An arginine lies in a loop at one end of the binding site on large ribosomal subunit protein uL24 from Methylorubrum extorquens, offering both a positive charge and a backbone open to hydrogen bonding. Beside it is a nonpolar patch, bordered by more polar loops.

The target sequence is: MAAKIKKGDTVVVLTGRDAGRSGEVIQVMPKEDKAFVRGVNLVKKHQRQTQNQEGGIISKEAAIQLSNIAVADANGKPTRVGFRILDDGRKVRFAKTTGDQIDG

The starting design, a helical minibinder of 83 residues, is: NEAEEYLKSAYRELGELFGNHYDEEYDDYKEFSFDELADNVLTMAKLKVAYLASDEDDLSDDERAIAEYAERVIEISEAIKRQ

Modelled complex:
């Protein structure tokens, strides 16, 4: 599963209060089997003031386990990811629901 | 009541099947109305079924059991919403 989800993927949340929400993967932490997804699993944090940022309480994404998200296919549905080898030798991901290539 | 207790149990079990624990500062469903809880449980179950169905031929026995459980949750939750 971890190798199937990459930074920049659009994913659907499968569990919890955010289930059904979609967002872009900001960062993957493969050793911890977790990722940050934009707009998902927001928690409130106290942020120290800096010259470029107003301090105080902000909402920030907390990590979510990779098992709780799935790549979204072209229809926005959660899909498992398969792999195929292109004519130029590149290994790319595809959405098993639609057969559409995920990697550009 | 019995419907609410079923939905609370389904919410937790669907979450545990994915192995996720969010920030425990808030219990995820305590701020849900009854209708919101029912909608959330139904959403999770439908997503699990859709995700597993994407590769139906390669499901393990455990994954097949999870899909069957999620299908039952859909059926029961839809019946609860009609009450």

Every structure and binding outcome here is computed, not measured. The arginine is target Arg80, and the patch includes target Leu14, Ala19 and Pro78. Each design is made from the best so far, called the parent. Edited residues always belong to the binder, and the residues they touch to the target.

The first design changes Met44 to Glu, Leu47 to Phe, Ala50 to Leu and Glu63 to Asp. On helix 3, Met44 rests against target Thr15 and Ala19, Leu47 covers Val12, Leu14, Ala19 and Pro78, and Ala50 meets Pro78; on helix 4, Glu63 pairs with Arg80. Predicted binding is much weaker. The binder shifts, with Glu44 taking over the salt bridge, Phe47 keeping only Leu14 and Pro78, and Leu50 grazing Ala19. Added charge and bulk probably spoil the fit to the patch.

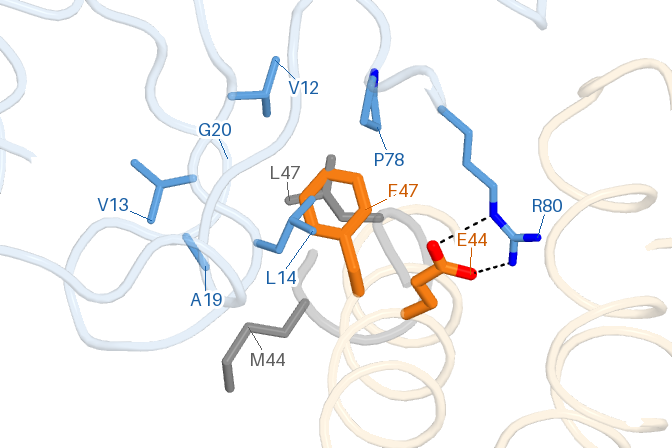
Leu47 to Phe and Met44 to Glu near target Leu14, Pro78 and Arg80, with old side chains gray, new ones orange and target residues blue. The close-ups each come from a single predicted structure, whose polar contacts are dashed; the text counts only contacts that most of the models share.

The next design combines Asn20 to His, Leu47 to Met, Ala50 to Val and Glu63 to Lys. Loop residue Asn20 hydrogen-bonds to target Asn68, while the others hold the patch and Arg80. The result is weaker predicted binding. His20 keeps Asn68, and Met47 and Val50 still reach Pro78, but Lys63 sits against Arg80. Repulsion is plausible, though no edit is isolated.

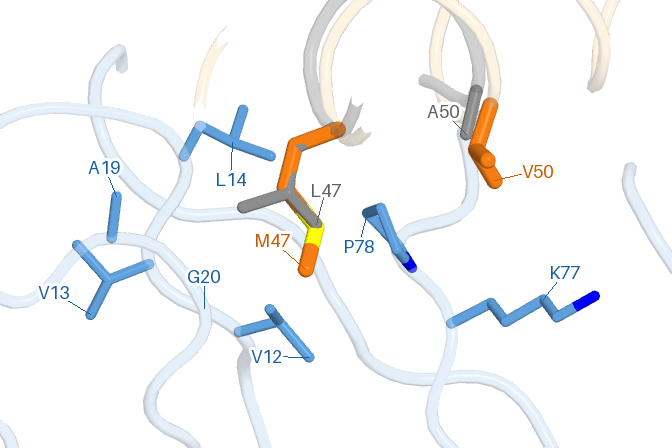
Leu47 to Met and Ala50 to Val near target Leu14, Lys77 and Pro78.

Gly15 to Tyr alters a helix 1 residue that only grazes target Thr15. Predicted binding is essentially unchanged, and the parent stays. The ring lies against Thr15 and Gly16, and binder Lys48 bonds to Thr15, but binder Met44 leaves Ala19. Gains and losses may cancel.

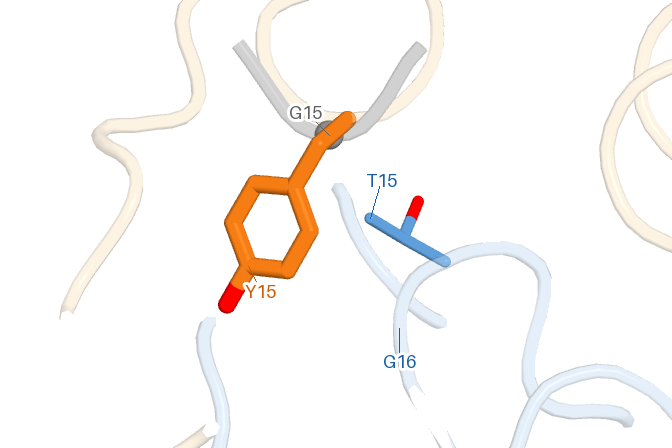
Gly15 to Tyr beside target Thr15 and Gly16.

Glu25 to Asn, Asp28 to Ala and Glu31 to Thr, all on helix 2, come together with Leu47 to Val on the patch. Asp28 brushes target Arg17, and neither glutamate has a lasting partner. Predicted binding is stronger, and this design becomes the parent. Ala28 settles against Arg17, Val47 keeps only Leu14, and binder Lys48 bonds to Thr15, although binder Thr43 leaves Ala19. Smaller side chains may seat the helices better, but the credit belongs to the set.

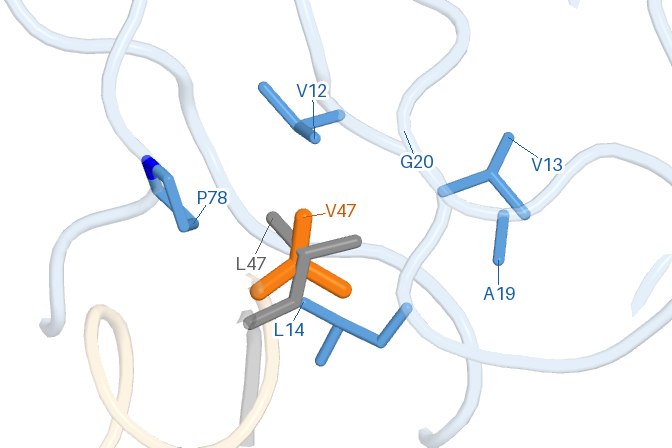
Leu47 to Val near target Val12, Leu14, Ala19 and Pro78.

Another design makes Tyr11 to Phe, Asp23 to His, Ala28 to Tyr and Glu63 to Arg. Tyr11 touches target Gly16 and bonds to the Arg17 backbone, Asp23 skims Gln65, Ala28 meets Arg17, and Glu63 pairs with Arg80. Predicted binding becomes far weaker. Phe11 and Tyr28 preserve the packing, but Phe11 lacks the bonding hydroxyl, His23 finds no partner, and Arg63 faces a like charge. These costs may add up.

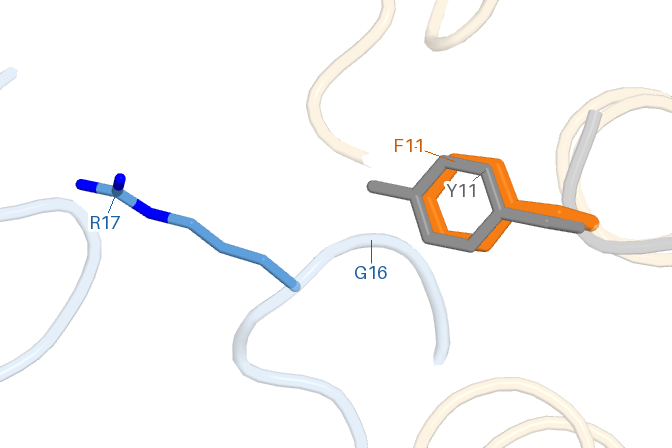
Tyr11 to Phe beside target Gly16 and Arg17.

Tyr22 to Met and Asp23 to Glu, both in a loop, accompany Phe32 to Tyr and Glu63 to Arg. Tyr22 lies against target Thr15 and Gly16, Asp23 near Gln65, Phe32 against Arg17, and Glu63 opposite Arg80. Here predicted binding is weaker. Met22 and Glu23 make no lasting contact, Tyr32 scarcely reaches Arg17, and binder Tyr11, Ala28 and Asn40 lose contacts with it. Either this loosening or repulsion between Arg63 and Arg80 could be responsible.

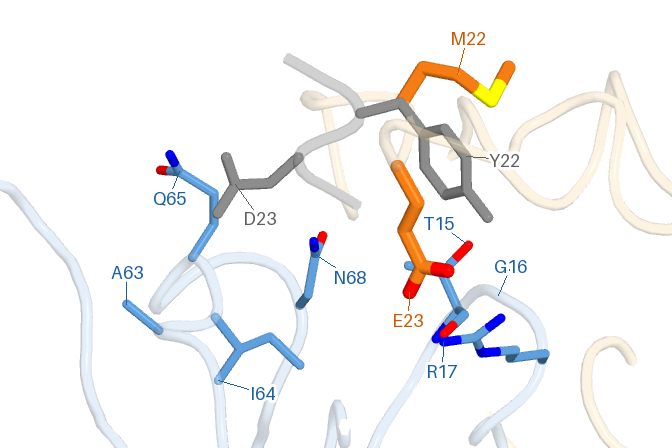
Tyr22 to Met and Asp23 to Glu near target Thr15, Gly16 and Gln65.

Ser54 to Gln lengthens a loop residue that touches target Thr79 and bonds to the Arg80 backbone. Predicted binding weakens. Gln54 bonds to the backbones of both Pro78 and Arg80 and reaches Thr97, while binder Asp55 loses its packing against Lys96. The contacts do not clearly explain the decline.

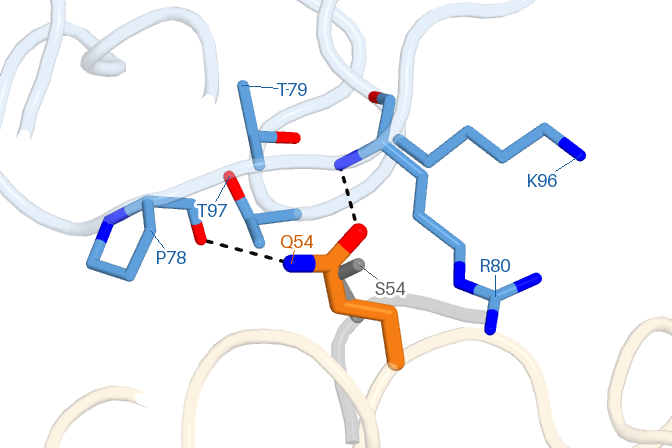
Ser54 to Gln among target Pro78, Thr79, Arg80, Lys96 and Thr97.

Glu24 to Ile replaces a helix 2 residue at the fringe of target Asn41. Predicted binding holds level, and the edit is not kept. Ile24 only brushes Thr15 and Asn68, while binder Asn20 gains contact with Gln65. The position seems peripheral.

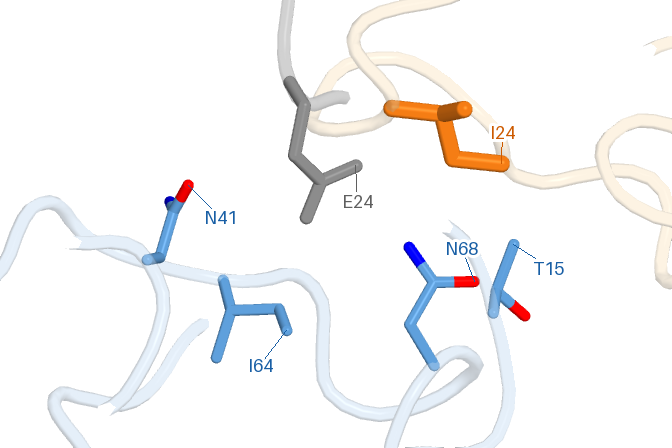
Glu24 to Ile near target Thr15, Asn41 and Asn68.

Met44 to Tyr changes the side chain resting on target Thr15 and Ala19. Predicted binding is much weaker, and the binder can no longer be placed reliably. A rigid ring with a polar tip may not fit where flexible, nonpolar methionine does.

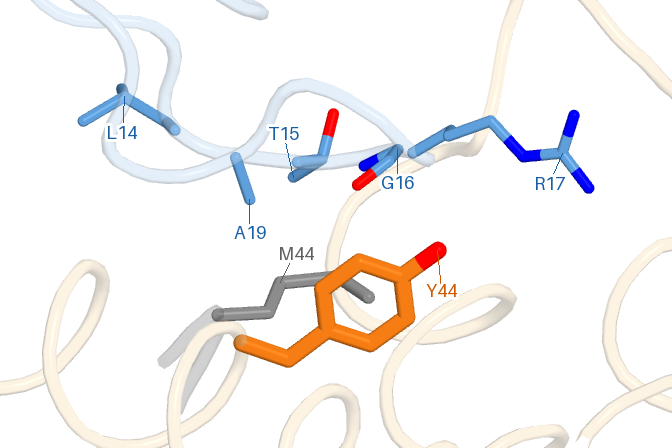
Met44 to Tyr near target Leu14, Thr15 and Ala19.

The following design joins Tyr26 to Trp, Asn40 to Asp, Tyr51 to Trp and Asp55 to Ser. Tyr26 touches target Arg17, Asn40 bonds to the Gly16 and Arg17 backbones, Tyr51 spans Leu14, Ala70 and Pro78 through Arg80, and Asp55 pairs with Arg80 and Lys96. Far weaker predicted binding follows, with no dependable placement from which to read contacts. Disturbing both sides of the patch at once probably removes too much support.

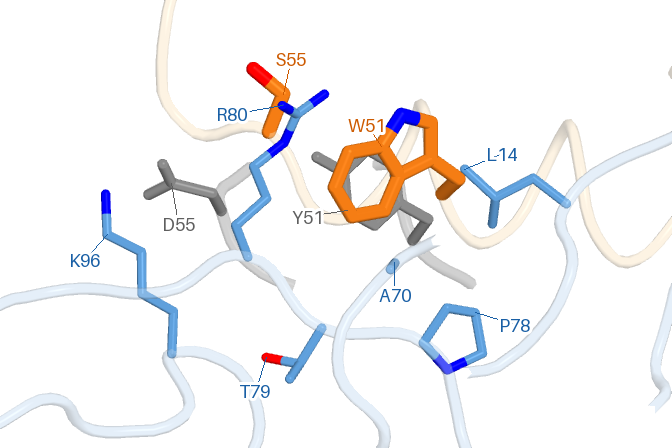
Tyr51 to Trp and Asp55 to Ser near target Leu14, Pro78, Arg80 and Lys96.

Asp23 to Glu, now alone, extends a side chain that skims target Gln65. Predicted binding is about the same, and the parent stands. Glu23 has no stable partner, but there is apparently little here to lose.

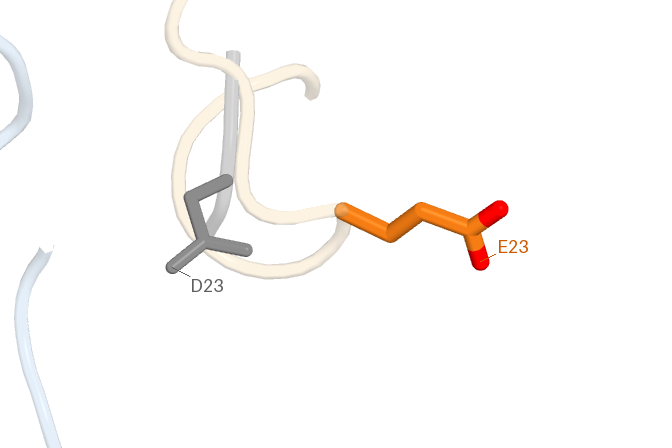
Asp23 to Glu, with the old binder laid onto the new pose and no target residue close enough to draw.

Gly15 to Tyr returns on the current parent, where the glycine again grazes target Thr15. Predicted binding is stronger, and the edit is carried forward. The ring covers Thr15 and Gly16 as before. Binder Asp23 now bonds to Gln65 and Thr43 regains Ala19, while Tyr11 loses its contacts and Asn40 its bond to Arg17. The same edit makes no difference on the starting design, so its benefit appears to depend on the edits adopted since.

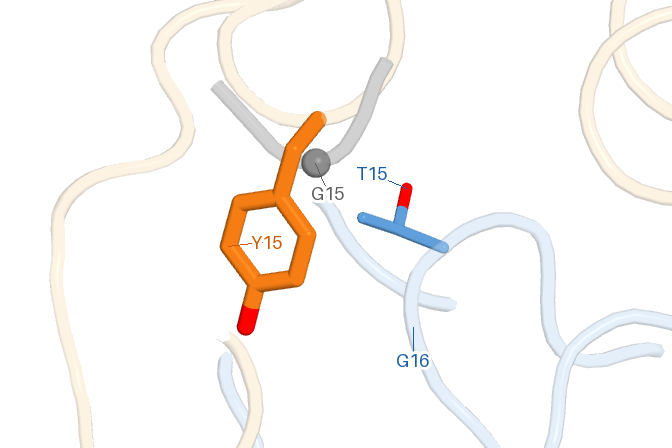
Gly15 to Tyr next to target Thr15 and Gly16.

Asp58 to Asn neutralizes a loop residue that forms salt bridges with target Arg80 and Lys96. There is little change in predicted binding, and Asp58 stays. Asn58 merely brushes Lys96, but binder Asp55 picks up Arg80, which may compensate.

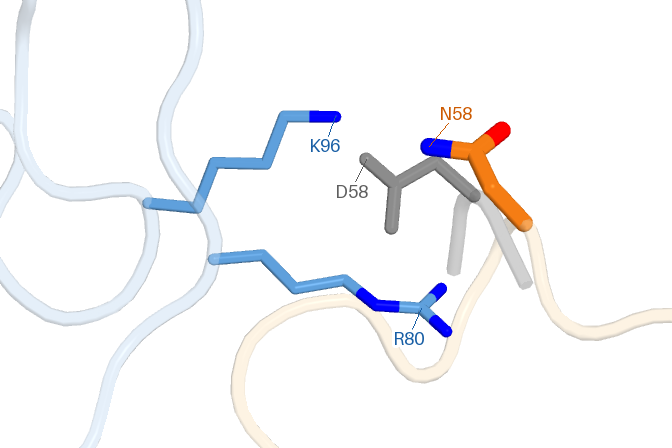
Asp58 to Asn near target Arg80 and Lys96.

Thr43 to Lys alters a helix 3 residue resting on target Ala19. Predicted binding comes out weaker. Lys43 keeps that contact and binder Met44 joins it, so the contacts offer no evident cause.

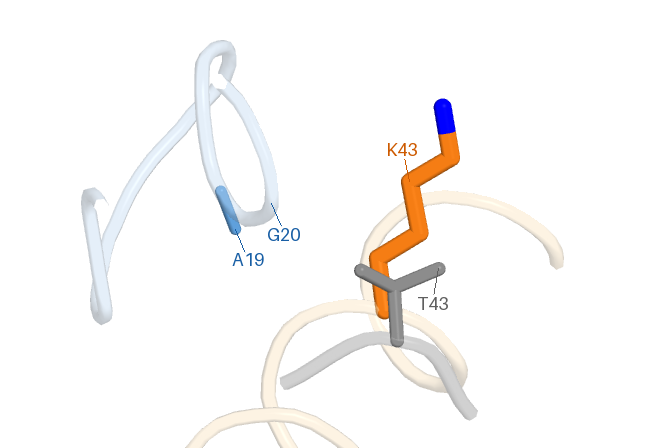
Thr43 to Lys beside target Ala19 and Gly20.

Asn25 to Ile, Leu52 to Ile, Ala53 to Gly and Glu63 to Phe are made together. Asn25 lightly touches target Thr15 through Arg17 and Asn68, the Leu52 backbone bonds to Arg80, and Ala53 and Glu63 now just brush that arginine. The combination gives weaker predicted binding. Ile25 meets Thr15 and Ile64, Ile52 keeps the bond, Gly53 loses contact, and Phe63 leans on Arg80. Glycine may loosen its loop, but the contacts leave the cause open.

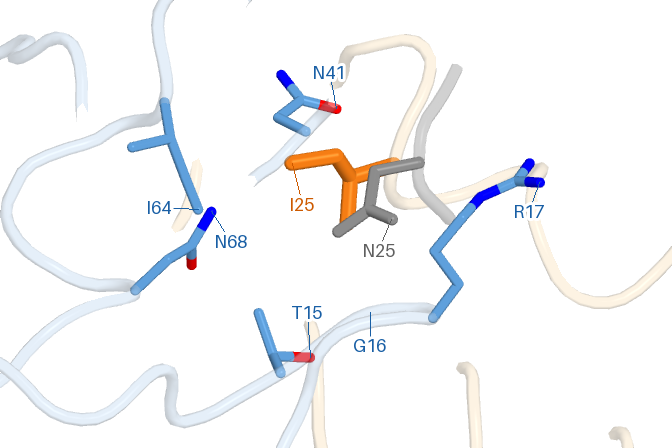
Asn25 to Ile near target Thr15, Ile64 and Asn68.

Asp23 to Pro replaces the side chain now bonded to target Gln65. Predicted binding is weaker. Pro23 makes no lasting contact, and the backbone of binder His21 also releases Gln65. Despite gains elsewhere, proline probably costs the loop both a bonding group and a suitable shape.

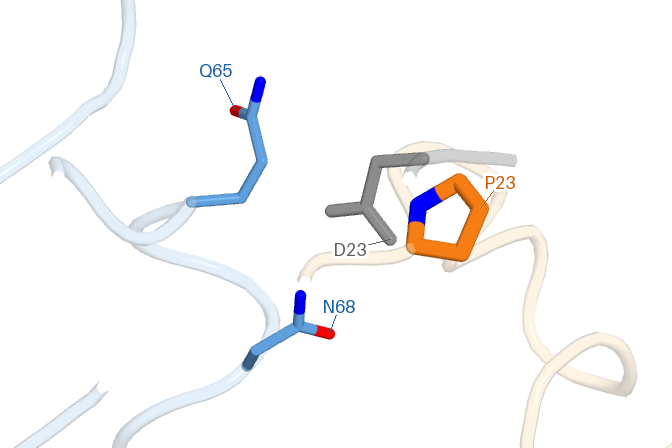
Asp23 to Pro near target Gln65 and Asn68.

Thr43 to Leu revisits the contact with target Ala19. This design has weaker predicted binding. Leu43 hardly reaches Ala19, which binder Met44 now touches, and binder His21 and Asp23 lose their bonds to Gln65. Since lysine also fares worse, compact size may matter more here than polarity.

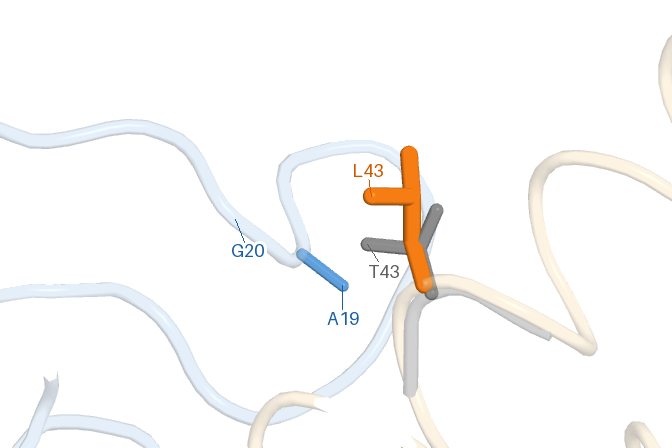
Thr43 to Leu beside target Ala19 and Gly20.

Asn40 to Asp, by itself, changes the helix 3 amide bonded to the backbone of target Gly16. Predicted binding weakens. Asp40 gains a salt bridge with Arg17 but gives up the backbone bond, while binder Ala28 leaves Arg17 and Asp23 releases Gln65. Aspartate lacks the amide's hydrogen-bond donor, and a charge pair seems a poor substitute.

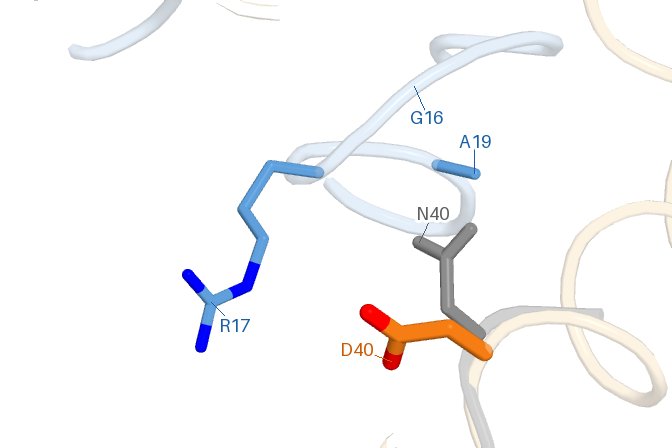
Asn40 to Asp near target Gly16, Arg17 and Ala19.

The best design overall carries Gly15 to Tyr, Glu25 to Asn, Asp28 to Ala, Glu31 to Thr and Leu47 to Val. Its predicted binding is much stronger than that of the start, and its interface is modelled with confidence.

Its sequence is: NEAEEYLKSAYRELYELFGNHYDENYDAYKTFSFDELADNVLTMAKVKVAYLASDEDDLSDDERAIAEYAERVIEISEAIKRQ

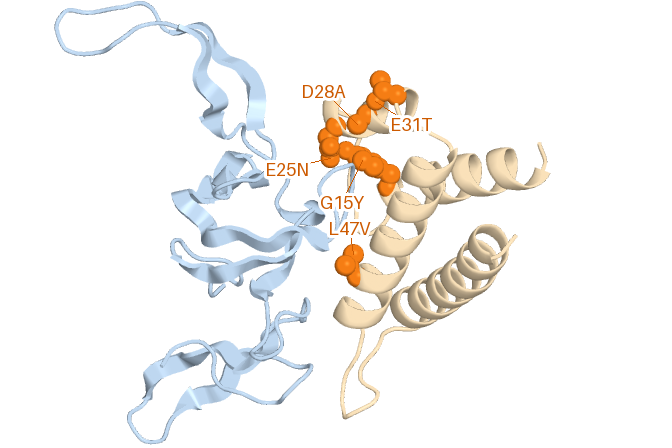
The final complex, with the target pale blue, the binder pale orange and side chains that differ from the start as orange spheres.

Against this target, the predictions favor a binder helix fitted closely to the nonpolar patch: compact Thr43 on Ala19, flexible Met44 on Thr15, Val47 on Leu14, Ala50 on Pro78, and the Tyr51 ring reaching from Leu14 to Arg80. They favor covering the target's Thr15 to Arg17 loop with Ala28, Phe32 and, in this setting, an aromatic residue at binder position 15. Hydrogen bonds frame this core, from binder Asn40 to Gly16, Lys48 to Leu14 and Thr15, the Leu52 backbone to Arg80, and Asn20, His21 and Asp23 to the Gln65 region. Target Arg80 is best met by an acidic side chain, apparently from any of several nearby positions. The predictions disfavor longer side chains at binder positions 43 and 54, tyrosine at 44, aspartate at 40 and proline at 23. Larger residues at 47 and positive charge at 63 also look unfavorable, though that evidence comes only from combined edits.